The target was the bacterial glycine cleavage system H protein: MSNPNLKFARTHEWVLSEGETAKVGISDFAVKELTDLVFMQLPGVGSEMKVGEVFGEVESVKAVSDLYGPVSGTVAAVNSELPGNLQWLSDDPFGKGWIAEIKLADRKELEALMSQDEYVKFCESQAH

The starting binder was a nanobody, numbered sequentially along its chain: EVQLVESGGGLVQPGGSLRLSCAASGRTFNVIEMGWFRQAPGKGRELVASIARFAGLTYYPDSVEGRFTISRDNAKRMVYLQMNSLRAEDTAVYYCAAVENVGAKPDYAYWGQGTQVTVSS

All structures and binding effects described here were predicted from computer models of the interface, and none was measured.

The first variant carried two replacements, E to R at position 33 in CDR1 and F to W at position 54 in CDR2. It was predicted to bind far more loosely than the starting design, which remained the template for further changes. Binder E33 had formed a salt bridge with target R10, while F54 had nestled among target H12, A30, E33, L34 and S65. The variant could not be placed reliably on the target. Charge repulsion and crowding by the larger ring were both plausible causes.

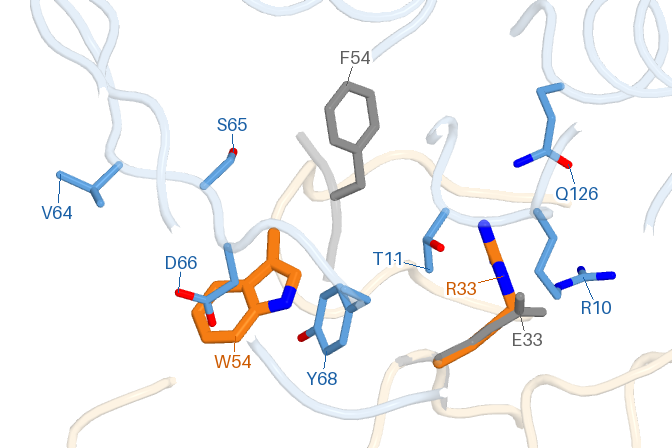
E to R at position 33 and F to W at position 54, overlaid on the template's pose, with old side chains gray, new ones orange and target residues, including R10, S65 and Y68, blue. Dashes in these pictures mark polar contacts in a single prediction; only those that persist from model to model count as bonds in the text.

With L to V at position 57 and Y to I at position 59, both in CDR2, predicted affinity was lower than the template's. L57 had rested against target F29, and Y59 had grazed target S125. No dependable binding geometry emerged afterward. The shorter valine may have fallen short of the target's ring, though either replacement could have been responsible.

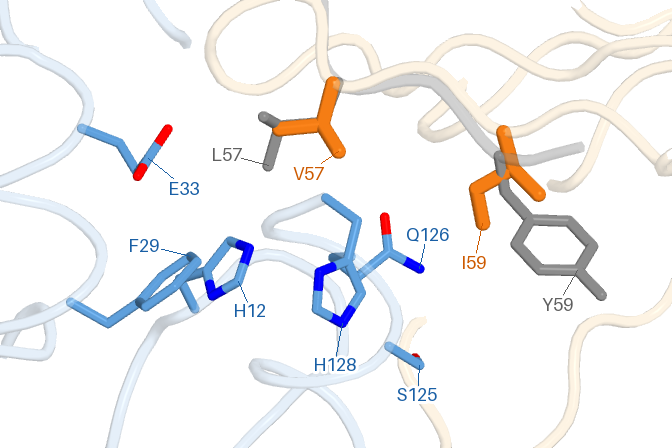
L to V at position 57 and Y to I at position 59, with target F29, E33 and S125.

V to L at position 31 in CDR1 and L to F at position 57 gave a stronger predicted binder, which became the template. V31 had brushed target Y68, whereas L31 made no lasting contact. F57 kept the leucine's contact with target F29 and also reached target E33, Q126, A127 and H128. Elsewhere, the backbone of binder F29 gained a hydrogen bond to target Y68. Packing of the broad ring against the target's C-terminal tail offered a likely explanation, although the replacements were not separated.

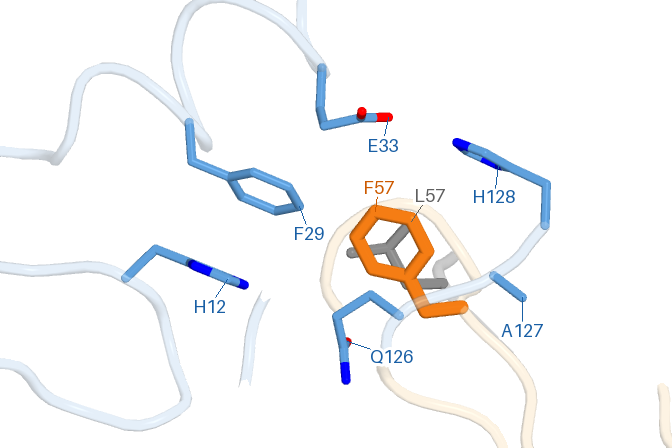
L to F at position 57, with target F29, E33, Q126, A127 and H128.

For A to S at position 55 in CDR2, modelled binding deteriorated sharply relative to the template. The alanine had only skimmed target H128, and the serine variant had no reliable placement. So slight an original contact did not explain so large a loss.

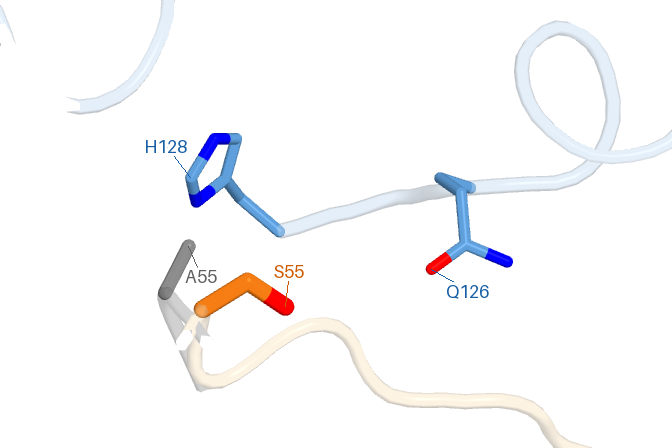
A to S at position 55, overlaid on the template's pose, with target Q126 and H128.

Under A to Y at position 104 and P to Y at position 106, both in CDR3, computed affinity fell steeply. The backbone of A104 had hydrogen-bonded to target R10 and to the backbone of target A112, while P106 had lain against R10. The variant yielded no convincing complex. Bulky rings may have prevented the close approach that backbone hydrogen bonds require.

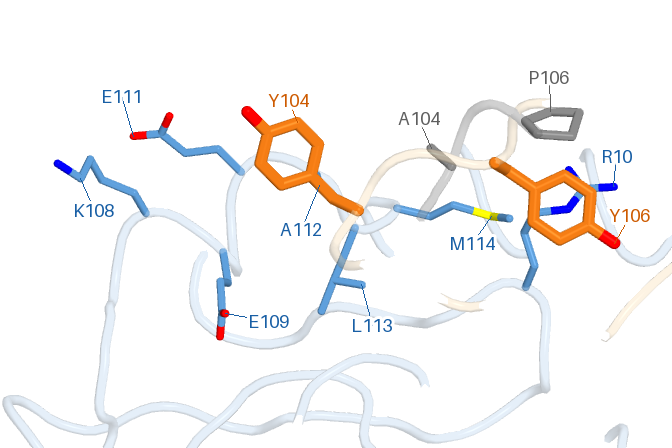
A to Y at position 104 and P to Y at position 106, overlaid on the template's pose, with target R10, A112 and M114.

The model indicated that V to T at position 102 in CDR3 greatly weakened the interface. Valine had packed against target A9 and P70 and shared a backbone hydrogen bond with target R10, but the variant's position was uncertain. Threonine has nearly the same shape, with a hydroxyl in place of a methyl, which suggested that this nonpolar site tolerated a polar group poorly.

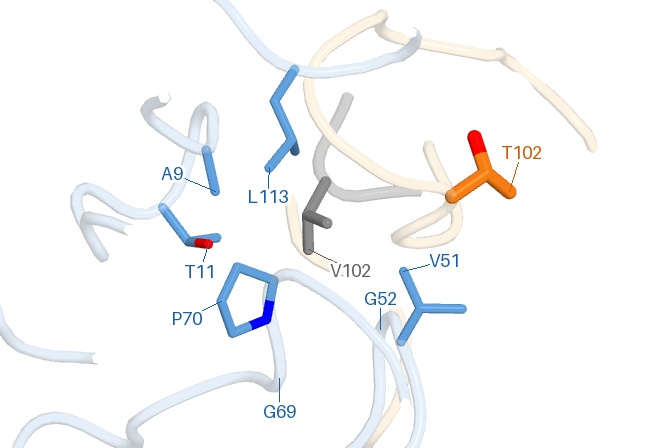
V to T at position 102, overlaid on the template's pose, with target A9, T11 and P70.

The variant with I to S at position 32 in CDR1 was expected to bind much more loosely than the template. Isoleucine had leaned on target T11 and Y68, and with serine no trustworthy arrangement was found. The small polar side chain probably could not supply the hydrocarbon surface that had met the target's tyrosine.

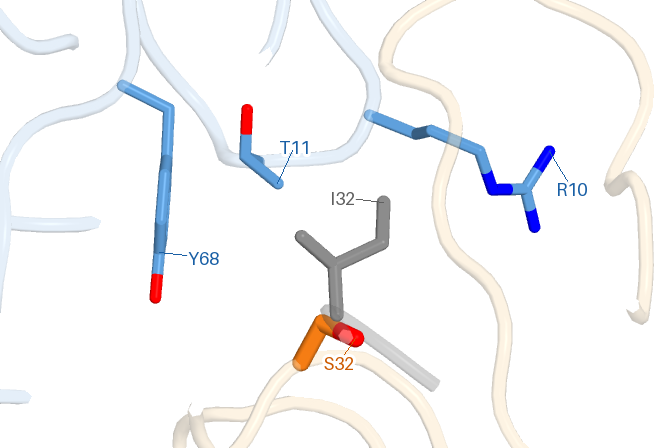
I to S at position 32, with target R10, T11 and Y68.

With F to L at position 57 and V to I at position 102, predicted affinity was far below the template's. F57 had spanned target F29, E33 and the tail, and V102 had fitted against target A9 and P70. The new contacts could not be established. Leucine had supported a defined complex in the starting design, so crowding by isoleucine may have compounded the loss of the ring.

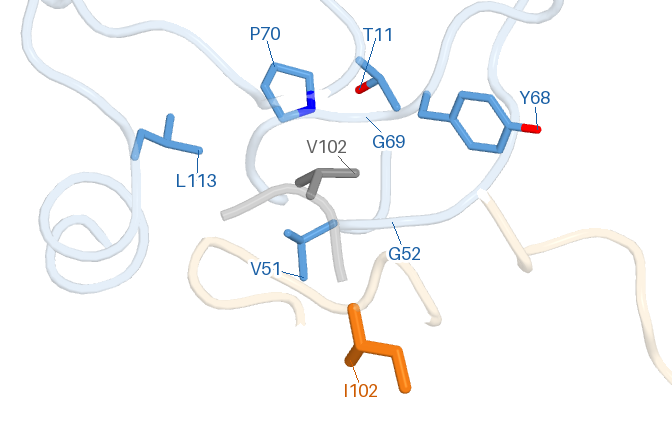
V to I at position 102, overlaid on the template's pose, with target V51, P70 and L113.

F to Y at binder position 29 in CDR1 produced a stronger predicted binder and was carried into the template. Both residues hydrogen-bonded to target Y68 through the backbone. The added hydroxyl had no evident partner, so the contacts left the gain unexplained.

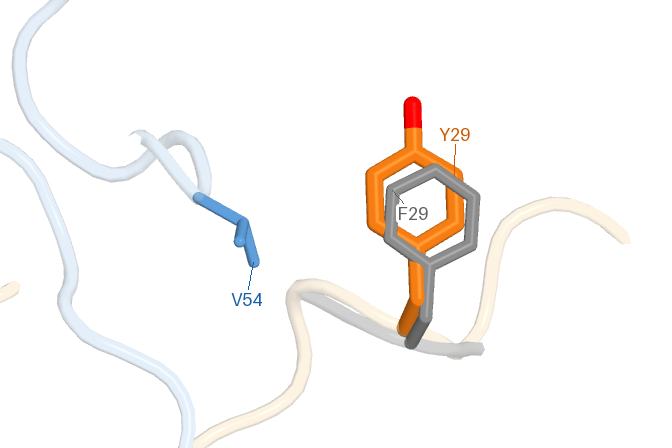
F to Y at binder position 29, with target V54.

For F to V at position 54, modelled binding worsened greatly. The phenylalanine had lain against target H12 and the helical residues A30, E33 and L34, whereas the valine variant found no well-defined fit. A short, branched side chain probably could not cover this patch, implying that hydrophobic character alone was insufficient.

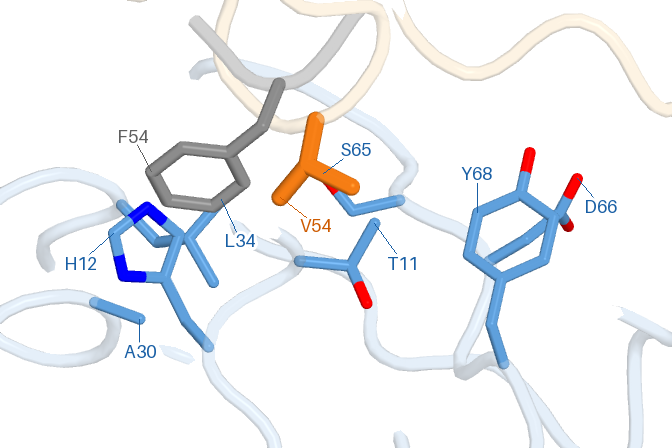
F to V at position 54, with target H12, A30 and L34.

Under V to L at position 102 and A to G at position 104, computed affinity dropped far below the template's. V102 had sat against target A9 and P70, and in this template A104 had packed on target M114. Their backbones had hydrogen-bonded to target R10 and A112. The variant could not be positioned with confidence. Leucine may have overfilled the valine's site, while glycine removed a methyl group and may have made CDR3 more flexible. The two effects could not be told apart.

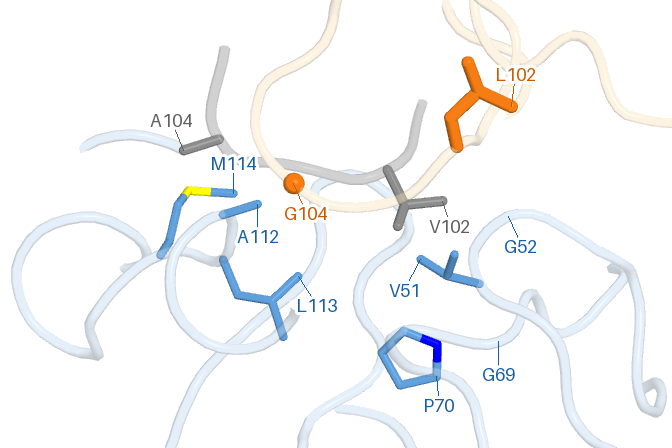
V to L at position 102 and A to G at position 104, overlaid on the template's pose, with target P70, A112 and M114.

According to the model, F to W at position 54 together with A to G at position 55 severely weakened the interface. F54 had occupied the patch around target H12 and L34, and in this template A55 had packed against target E33. No credible complex was obtained for the variant. Tryptophan may have been too large, or glycine may have removed useful packing and loosened the loop. As in the first variant, a second replacement kept the tryptophan from being judged alone.

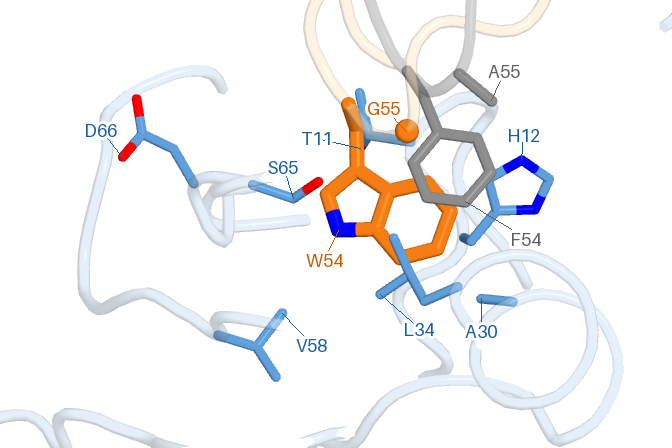
F to W at position 54 and A to G at position 55, with target H12, A30, L34 and S65.

The variant with G to H at position 103 and A to V at position 104, both in CDR3, was predicted to be a much looser binder than the template. G103 had made only glancing contact with target R10, A112 and L113, while A104 had provided backbone hydrogen bonds and packing against target M114. Where the variant would sit remained unclear. Both replacements added bulk where the loop ran close to the target's main chain, and either could have pushed the two apart.

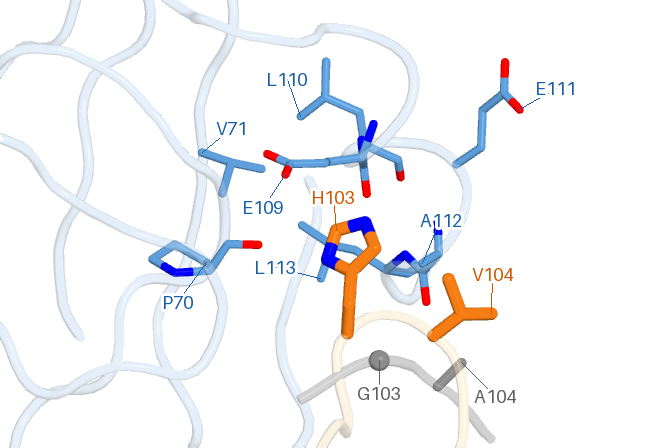
G to H at position 103 and A to V at position 104, overlaid on the template's pose, with target P70, A112 and L113.

With F to M at position 57, predicted affinity was much lower than the template's. Methionine still touched target F29 and E33 but no longer packed against Q126, A127 and H128 in the target's tail. The backbone hydrogen bond between binder T58 and target A127 also disappeared, as did the bond from binder Y29 to target Y68 and the contact of binder F54 with target E33. This lone replacement suggested that the flat, rigid ring held the tail against CDR2 and helped seat the rest of the interface, which a flexible chain of similar size could not do.

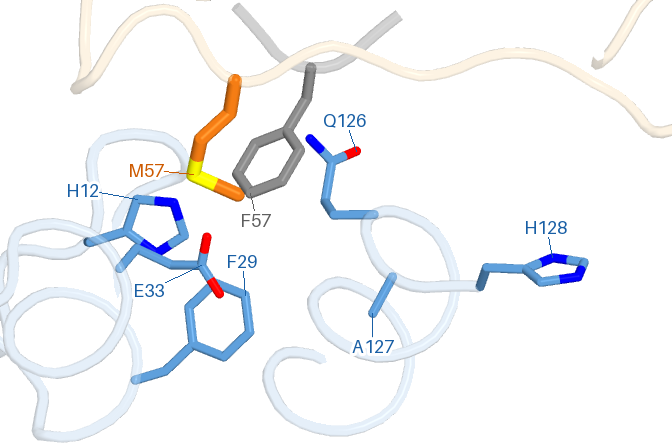
F to M at position 57, with target F29, E33, Q126, A127 and H128.

F to N at position 57, built from the same template, gave a far weaker predicted binder. Phenylalanine had bridged target F29 and E33 in the helix to the tail, but the asparagine variant settled into no dependable orientation. A short polar amide was presumably a poor partner for the target's aromatic ring and too small to span the gap.

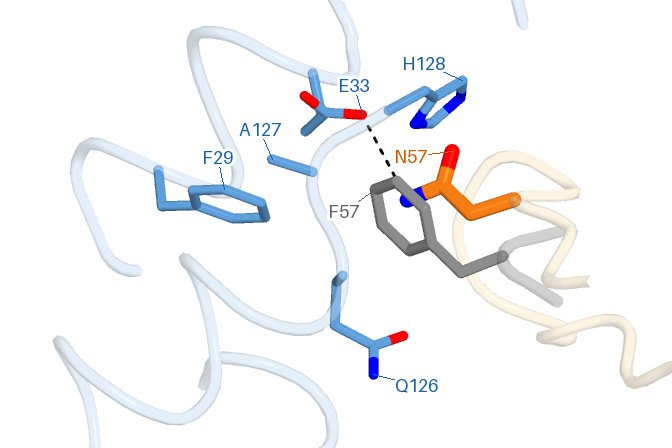
F to N at position 57, with target F29, E33, Q126, A127 and H128.

For Y to D at position 29 and L to V at position 31, both in CDR1, modelled binding improved, and the variant became the template. D29 retained the backbone hydrogen bond to target Y68, an interaction that did not call for an aromatic side chain. V31 restored the starting residue and its light touch on Y68, where leucine had made no lasting contact. Binder N30 now packed against target E53, while binder A104 lost its hydrogen bond to target R10. A small shift in the seating of CDR1 may have produced the gain, but neither replacement could be credited separately.

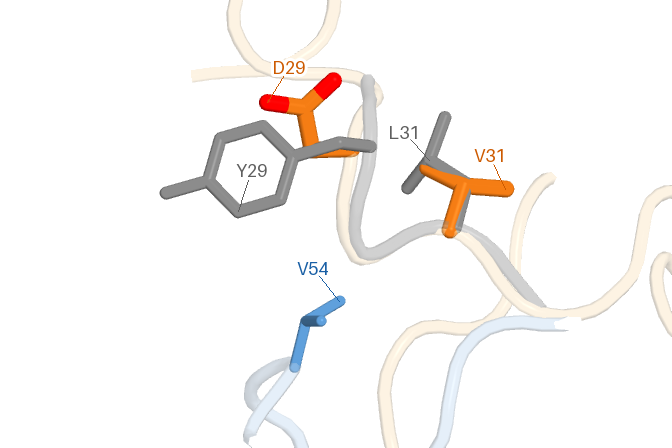
Y to D at position 29 and L to V at position 31, with target V54.

Under N to G at position 30 in CDR1 and F to L at position 57, computed affinity moved downward. The asparagine's packing against target E53 gave way to a faint contact between glycine and target Y68. Leucine reached target F29, Q126 and H128 but missed E33 and A127, which the ring had also covered. Binder A104 regained its hydrogen bond to target R10, apparently without making up for the thinner packing in the other two loops.

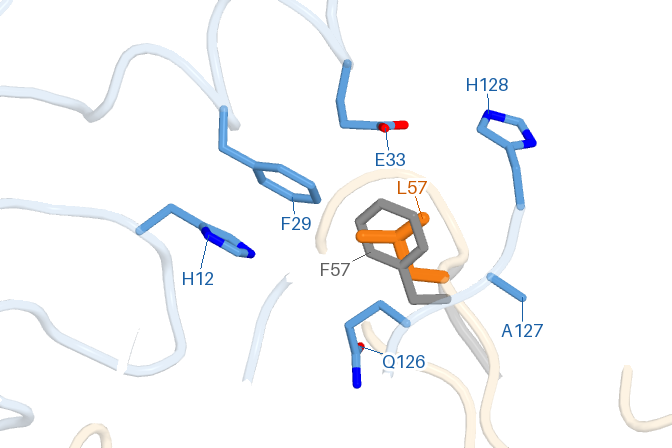
F to L at position 57, with target F29, E33, Q126, A127 and H128.

In the model, F to K at position 57 and P to Q at position 106 left the interface far weaker than the template's. F57 had packed between the target's helix and tail, and P106 had rested on target R10. No reliable contacts could be assigned to the new residues. Lysine might in principle have paired with target E33, but it lacked the ring's broad nonpolar face, and glutamine lacked proline's restraint on the backbone. Either loss could have contributed.

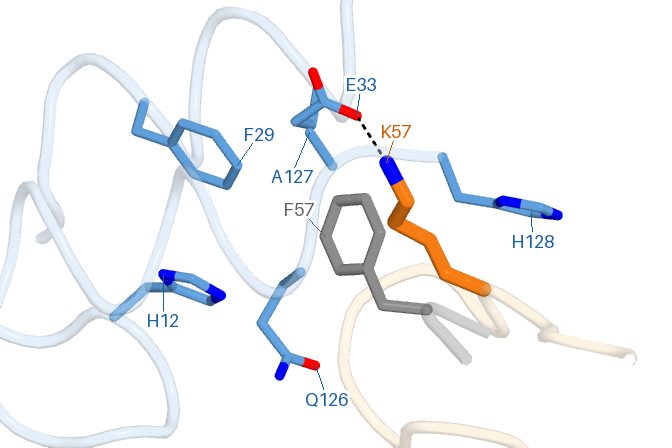
F to K at position 57, with target F29, E33, Q126, A127 and H128.

The best design overall was the template that carried D29, V31 and F57: EVQLVESGGGLVQPGGSLRLSCAASGRTDNVIEMGWFRQAPGKGRELVASIARFAGFTYYPDSVEGRFTISRDNAKRMVYLQMNSLRAEDTAVYYCAAVENVGAKPDYAYWGQGTQVTVSS

It was predicted to bind far more strongly than the starting nanobody, and its interface was modelled with confidence. Because position 31 had returned to valine, the net replacements were only F to D at position 29 and L to F at position 57.

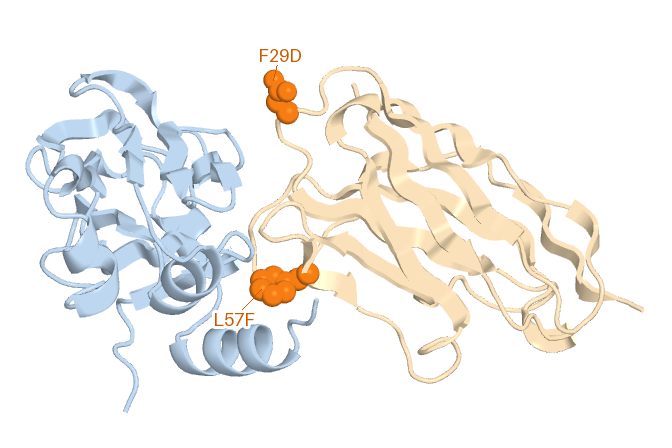
The whole final complex, with the target pale blue, the binder pale orange and the side chains that differ from the start shown as orange spheres.

Taken together, the predictions favored a binder with two phenylalanines in CDR2. F54 covered the patch formed by target H12, A30, E33 and L34, and F57 joined target F29 and E33 to the C-terminal tail, beside a backbone hydrogen bond from binder T58 to target A127. Valine at position 54 and methionine or asparagine at position 57 were each strongly disfavored, and no variant containing tryptophan at position 54 fared well. Between the rings, alanine at position 55 was preferred to serine.

In CDR1, the predictions favored nonpolar isoleucine over serine at position 32, against target T11 and Y68. The best design also kept binder E33 as the acidic partner of target R10 and binder N30 against target E53, although neither was varied alone. Position 29 engaged the target through its backbone and accommodated both aromatic and acidic side chains.

In CDR3, the predictions favored compact residues that let the loop lie along the target's main chain: valine at position 102 against target A9 and P70, glycine at 103, alanine at 104 beside target A112 and M114, and proline at 106 against target R10. Polar threonine at position 102 was the clearest thing to avoid in this loop, and every variant that added bulk there, always as one of a pair of replacements, was predicted to bind far more weakly.